# Designing an antibody Fv against a Methanomicrobiales HIT domain protein

The target is a HIT domain-containing protein from Methanomicrobiales, and the sequence used may be a single domain of it.

Target sequence: MLLANDLAYARFDLYPVSPGHLLLIPFRHVASFFEATEAEQAALLSLVHDARRLLDERYAPDGYNIGVNIGAAAGQSVMHLHVHVIPRYVGDMEDPKGGVRGVIPGRRGY

The site spans a loop from Pro16 to Pro19, a helix running through Arg52 to Tyr59, the turn and strand from Ala60 to Tyr64, and another loop that begins at Tyr89. The binder is an antibody Fv with a heavy chain (HC) and a light chain (LC).

Starting design: VH: EVQLVESGGGLVQPGGSLRLSCAASGFNVSDSRMSWVRQAPGKGPEWVANINNYDDLTHYVDSVKGRFTISRDNAKNSLYLQMNSLRAEDTAVYYCARGPSPEDKRGYWGQGTLVTVSS VL: DIQMTQSPSSLSASVGDRVTVTCRASEFLFGMLNWYQQKPGKAPKVLIYAANKLQSGVPSRFSGSGSGTDFTLTISSLQPEDFATYYCQQRVLVPYTFGQGTKLEIK

Modelled complex:
Amino acid sequence: MLLANDLAYARFDLYPVSPGHLLLIPFRHVASFFEATEAEQAALLSLVHDARRLLDERYAPDGYNIGVNIGAAAGQSVMHLHVHVIPRYVGDMEDPKGGVRGVIPGRRGY
Amino acid sequence: EVQLVESGGGLVQPGGSLRLSCAASGFNVSDSRMSWVRQAPGKGPEWVANINNYDDLTHYVDSVKGRFTISRDNAKNSLYLQMNSLRAEDTAVYYCARGPSPEDKRGYWGQGTLVTVSS
Amino acid sequence: DIQMTQSPSSLSASVGDRVTVTCRASEFLFGMLNWYQQKPGKAPKVLIYAANKLQSGVPSRFSGSGSGTDFTLTISSLQPEDFATYYCQQRVLVPYTFGQGTKLEIK
């Protein structure tokens, strides 16, 4: 357990897409961000800041994408809430313009 | 056109201090991660320090921690390296460097300034 | 710290040759590796960033490949201006370490 607060903890993704890819996870078994309590949502957001500080110190990334998969249609495969914190580095893909729009690859660009 | 011009190098005795400066043009030092890299005679480059662009978080190679301080002055568009308690092994050409960005994927290095630490 | 090991340490080649230089990292880099060219008395120049991305203005005879821990710089047809020392550098973990270099000399 890399980081934690009262209601959530962080760990590295077992299948990271980039150096330092973190997962932030509530201790309570809840599948959706929308089912998390306000206190749990606040704890997850607080943990995002702690994660960024740790990742900045260790990896000094060039940017971040933060996201959540909710439901099978959005690619959720484990029915326990995972907030992804994905560090980004110049050159890690050919054209990163669009960012999280890339969840639908053909519609990423604009 | 991006340019980085280092200055402040010279001959100094062990235990002495120097302050290196890097004047930037063609971009704002506040928008990029900035670094110092050094190269001792006959050796390869060694990354020394960096300062990130949004919270001024700094990192140092272990051999200079506590002795060197990287900083920048956004108003003067300049990067600095304060070097204290200098040792003979700090003798090197010191380069100021800017990392690539999404808009300009070229990394930029200055031409360097020589620091010689000798009795 | 991530250790970067280059091979060979030096290489003799003729104009027109295909030249390959390798770089191995002690840890997985996710492709975050740069290649530099340095001529005597000059600052290093970026050739390749992110393992295989050609820096603007660098001739297409240069290419980079590799993933994980093993990376290669290739010059497809060596030119007189390519005789230099080449360095790799990892961009994953502070401190951002360089390889020891490969000196490419004219035969």

Numbering is sequential along each chain rather than by an antibody convention. Binder residues are marked HC or LC, and all others belong to the target. Every structure and outcome here is computed, not measured. Each candidate is made from, and compared with, the working design, meaning the best so far.

## The Pro16 loop and the helix end

The first candidate combines HC arginine 33 to tyrosine with LC phenylalanine 30 to isoleucine. Its predicted annotation is strongly affinity-reducing. In the starting design, HC Arg33 forms a salt bridge with Asp62 and hydrogen-bonds to the Ala60 backbone, while LC Phe30 lies against Pro16, Val17, Ser18 and Pro19. The candidate has no reliable modelled placement on the target, and this pairing cannot show which substitution is responsible.

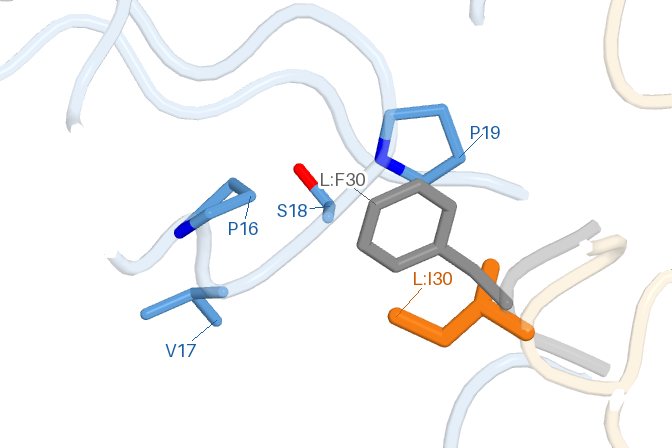
LC phenylalanine 30 to isoleucine beside Pro16 through Pro19, with the old side chain gray, the new one orange and target residues blue. Only one of the repeated predictions is pictured each time, with dashes for its possible hydrogen bonds; a bond that most other predictions lack is treated as absent in the text.

The binder is next changed by LC arginine 91 to tryptophan and LC tyrosine 96 to phenylalanine. What follows for predicted binding is severe impairment. LC Arg91 pairs with Asp62, touches Tyr89 and hydrogen-bonds to the Tyr59 and Ala60 backbone, and LC Tyr96 also bonds to the Tyr59 backbone. No dependable complex emerges. Tryptophan's bulk or the missing hydroxyl could be the cause.

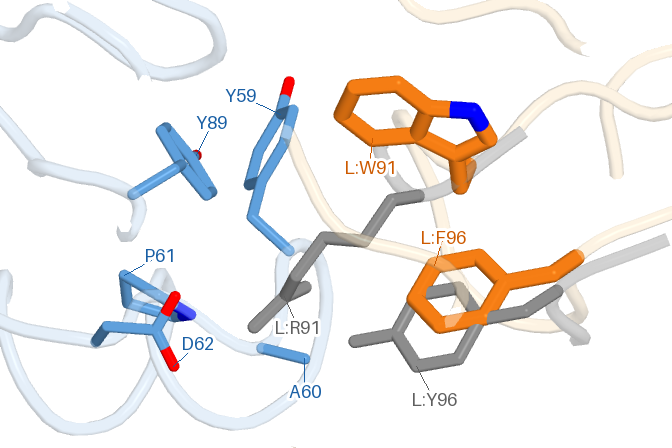
LC arginine 91 to tryptophan and LC tyrosine 96 to phenylalanine, with Tyr59, Ala60, Asp62 and Tyr89.

What HC leucine 57 to asparagine produces is essentially unaltered predicted binding. In CDR-H2, leucine rests against Asp56, whereas the amide hydrogen-bonds to it. HC Lys105 gains a bond to the Glu94 backbone, but HC His59 loses its bond to the Glu57 backbone and LC Phe30 leaves Val17. These shifts may cancel, and leucine stays.

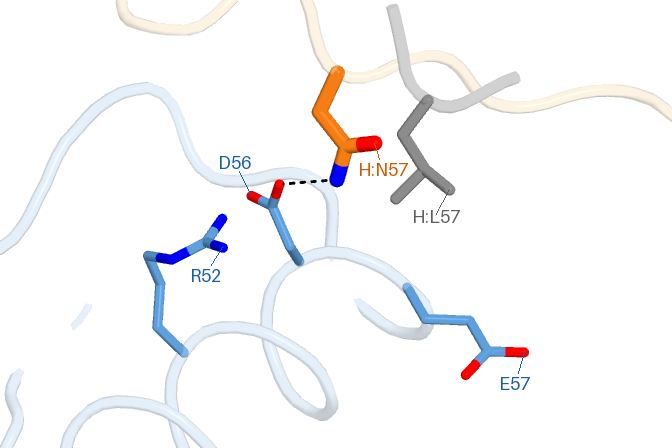
HC leucine 57 to asparagine, with Arg52, Asp56 and Glu57.

For HC arginine 33 to asparagine, the computed binding outlook is strongly negative. Asparagine is uncharged and much shorter, so it cannot replace the salt bridge to Asp62 and may not reach the Ala60 backbone. The model no longer places the Fv with confidence. As this substitution stands alone, it suggests that the arginine anchors CDR-H1.

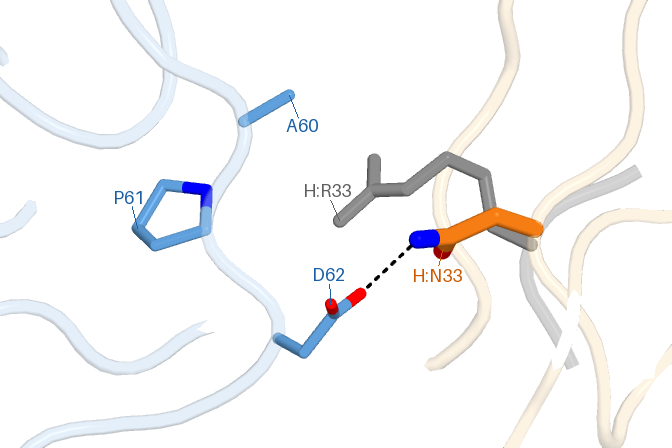
HC arginine 33 to asparagine, with Ala60, Pro61 and Asp62.

## The helix face and the Gly91 loop

The sequence containing HC tyrosine 54 to tryptophan and LC alanine 50 to asparagine is predicted to bind with about unchanged tightness. HC Tyr54 touches and hydrogen-bonds to Asp56, while the larger indole lies against Pro61 and Asp62 instead. LC Asn50 trades alanine's packing on Gly91 for a bond to its backbone, and LC Met32 loses touch with Asp92. The exchange appears even, and neither substitution is kept.

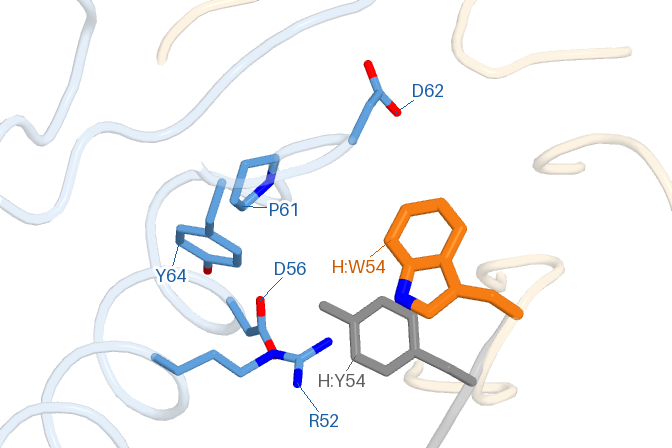
HC tyrosine 54 to tryptophan, with Arg52, Asp56, Pro61 and Asp62.

The LC lysine 53 to proline form is expected to grip the target about as tightly. This CDR-L2 lysine touches Gly91 and forms a salt bridge with Glu94, and proline holds no lasting contact. The ion pair may be worth little because water competes for charges at the edge of an interface. The working design is unchanged.

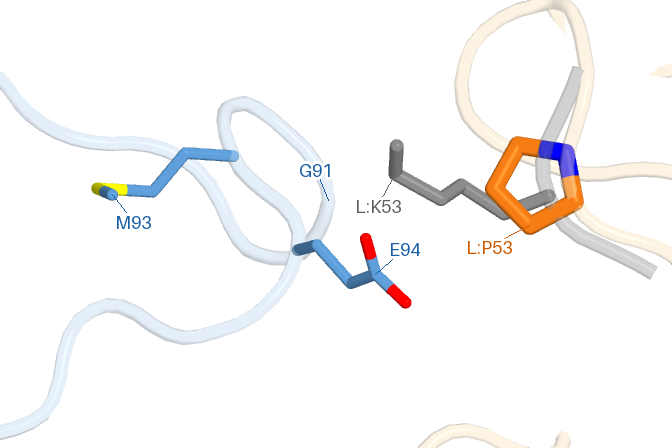
LC lysine 53 to proline, with Gly91, Met93 and Glu94.

## CDR-L1 and CDR-H2

The predicted annotation for LC phenylalanine 30 to isoleucine, now on its own, is strongly affinity-reducing. The binding arrangement again becomes uncertain. Isoleucine is hydrophobic too, so shape is the likely issue: a flat ring can cover the stretch from Pro16 to Pro19 as a shorter, branched side chain cannot. Aromatic faces also stack well against proline.

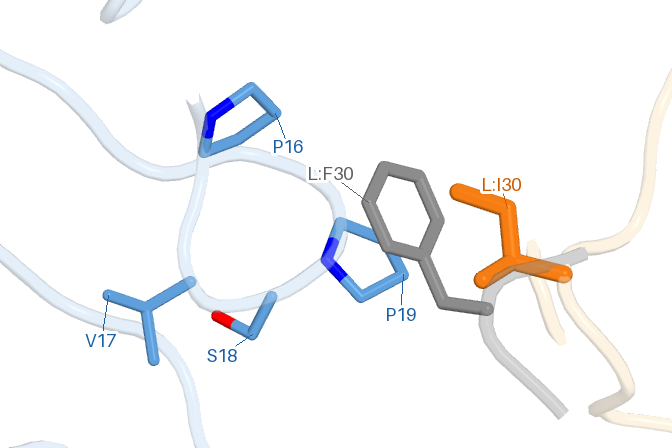
LC phenylalanine 30 to isoleucine, with Pro16, Val17, Ser18 and Pro19.

The binder is changed by LC glycine 31 to asparagine, and what follows for predicted binding is enhancement. Glycine makes no steady contact, whereas asparagine hydrogen-bonds to the backbone of Gly91. That bond may help, and replacing glycine may also make CDR-L1 less flexible. This candidate becomes the working design.

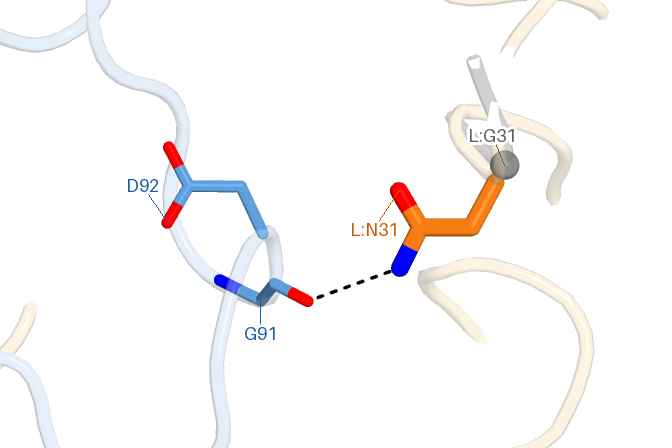
LC glycine 31 to asparagine, with Gly91 and Asp92.

What HC tyrosine 54 to arginine produces is tighter predicted binding. In the working design, tyrosine lies against Arg52 and hydrogen-bonds to Asp56, yet arginine settles on no particular partner. The contacts therefore do not explain the gain, although a positive charge near acidic Asp56 and Asp62 is plausibly useful. HC Arg54 is carried forward.

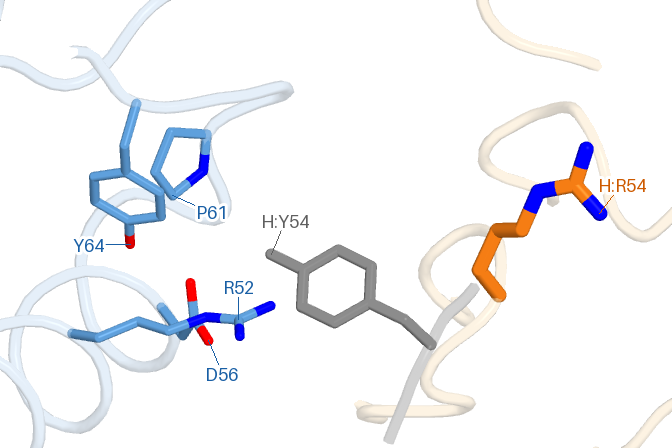
HC tyrosine 54 to arginine, with Arg52, Asp56, Pro61 and Tyr64.

## Val90 and the surface around Pro19

For HC proline 102 to tyrosine together with LC phenylalanine 30 to valine, the computed binding outlook is strongly negative. The CDR-H3 proline packs against Val90 and the phenyl ring covers the Pro16 loop, but the candidate yields no trustworthy complex. Valine is smaller even than isoleucine, so losing the ring could be enough. The tyrosine's own effect remains unknown.

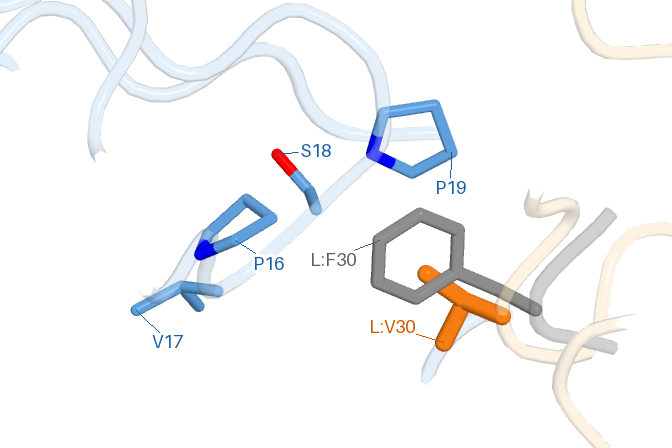
LC phenylalanine 30 to valine, with Pro16 through Pro19.

The sequence containing HC proline 100 to arginine and LC phenylalanine 30 to threonine is predicted to bind far more loosely. HC Pro100 also rests on Val90, and again the modelled placement is unreliable. Threonine offers the Pro16 loop a small, partly polar surface, consistent with a need for the ring. The arginine cannot be judged separately.

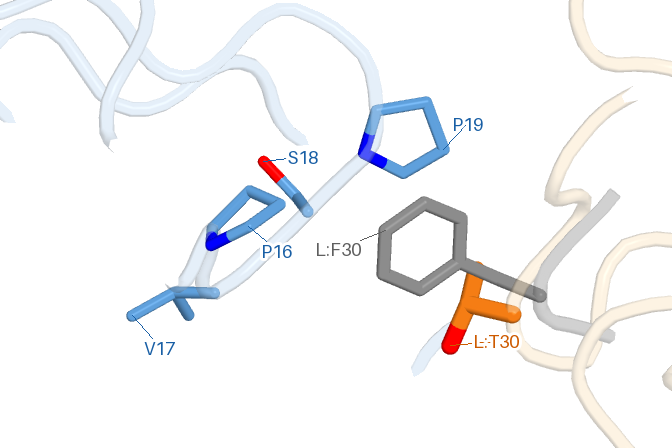
LC phenylalanine 30 to threonine, with Pro16 through Pro19.

The LC valine 92 to leucine form is expected to grip the target much less tightly. This CDR-L3 valine fits against Pro19 and Tyr59, and with leucine the model finds no convincing fit. Leucine is only one carbon larger but branches farther from the backbone, which suggests a snug space where shape matters as much as hydrophobicity.

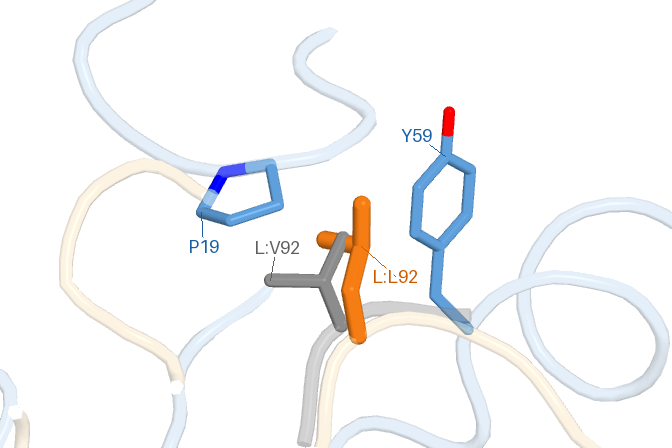
LC valine 92 to leucine, with Pro19 and Tyr59.

## Light-chain residues facing Gly91

The predicted annotation for LC asparagine 31 to methionine is roughly affinity-neutral. The hydrogen bond to the Gly91 backbone disappears, and methionine makes no persistent contact in its place. The earlier gain at this position may therefore owe more to replacing glycine than to the bond itself. Asparagine stays.

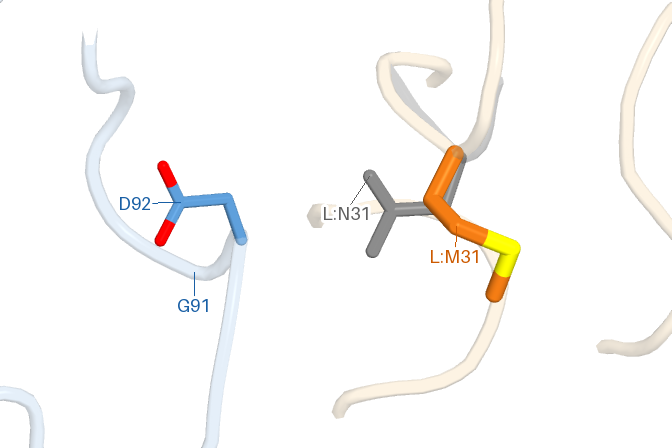
LC asparagine 31 to methionine, with Gly91 and Asp92.

The binder is changed by LC alanine 50 to glycine. What follows for predicted binding is impairment. The methyl group that touches Gly91 is gone, and other contacts go too: HC Lys105 with Val90, LC Met32 with Asp92, and LC Lys53 with Glu94. HC His59 does gain contact with Ala60. Since asparagine is tolerated here in an earlier pairing, having a side chain probably helps seat this loop. Alanine is retained.

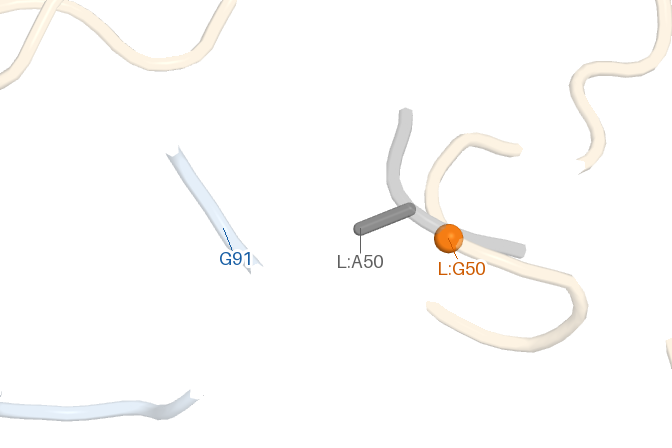
LC alanine 50 to glycine, with Gly91.

## Around Ala60

What HC asparagine 52 to methionine and LC arginine 91 to histidine produce together is tighter predicted binding. HC Asn52 only grazes Ala60, while methionine lies against both Ala60 and Asp62. LC His91 keeps none of arginine's salt bridge, backbone bonds or packing.

Nearby, HC His59 gains contact with Ala60 but loses its bond to the Glu57 backbone, HC Pro102 reaches Tyr89, and HC Pro100 leaves Val90. An unfavorable approach of HC Asp55 to Asp56 disappears, while another appears between HC Arg54 and Arg52. Better packing may outweigh the lost polar contacts, but neither substitution can be credited alone. Both enter the working design.

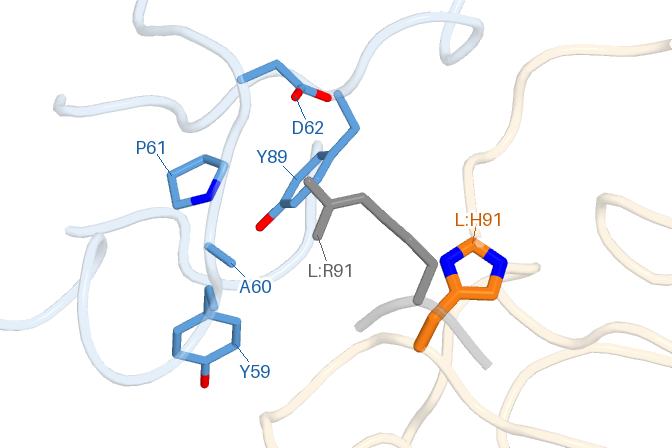
LC arginine 91 to histidine, with Tyr59, Ala60, Asp62 and Tyr89.

For HC arginine 106 to asparagine with LC valine 94 to isoleucine, the computed binding outlook is positive. HC position 106 has no steady target contact in either form. LC Ile94 keeps valine's backbone-to-backbone hydrogen bond with Arg58 and adds packing against Arg58 and Ala60. The extra carbon is a plausible source of the gain, though an indirect effect from the HC cannot be excluded. Both are kept.

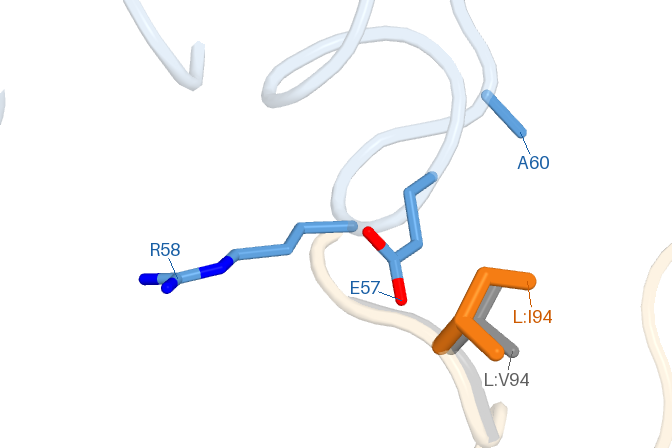
LC valine 94 to isoleucine, with Glu57, Arg58 and Ala60.

## The resulting interface

The best design overall carries HC Met52, Arg54 and Asn106, and LC Asn31, His91 and Ile94. It is predicted to bind far better than the start, with a confidently modelled interface.

Final design: VH: EVQLVESGGGLVQPGGSLRLSCAASGFNVSDSRMSWVRQAPGKGPEWVANIMNRDDLTHYVDSVKGRFTISRDNAKNSLYLQMNSLRAEDTAVYYCARGPSPEDKNGYWGQGTLVTVSS VL: DIQMTQSPSSLSASVGDRVTVTCRASEFLFNMLNWYQQKPGKAPKVLIYAANKLQSGVPSRFSGSGSGTDFTLTISSLQPEDFATYYCQQHVLIPYTFGQGTKLEIK

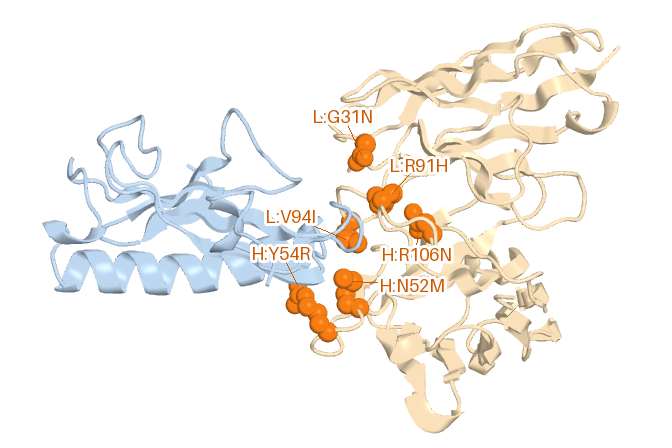
The whole final complex, with the target pale blue, the binder pale orange and side chains that differ from the start as orange spheres.

The predictions favor keeping a long cationic arginine at HC 33 for Asp62 and the Ala60 backbone, a phenyl ring at LC 30 across Pro16 to Pro19, and a compact valine at LC 92 against Pro19 and Tyr59. Asparagine, isoleucine and leucine, respectively, are each enough to upset the modelled complex and are best avoided there.

Around Ala60, they favor hydrophobic packing from HC Met52 and LC Ile94, each adopted with a partner substitution. LC 91 need not be arginine: histidine is accepted alongside HC Met52, whereas tryptophan alongside LC Phe96 fares badly. Arginine suits HC 54, and in the final model it pairs with Asp56 and bonds to the Pro61 and Asp62 backbone. It also sits near the like-charged Arg52, which HC Asp55 engages in a salt bridge.

Facing Gly91, the predictions favor avoiding glycine at LC 31 and LC 50. HC 57 and LC 53 appear more tolerant, and a single hydrogen bond or salt bridge gained or lost at these positions changes little.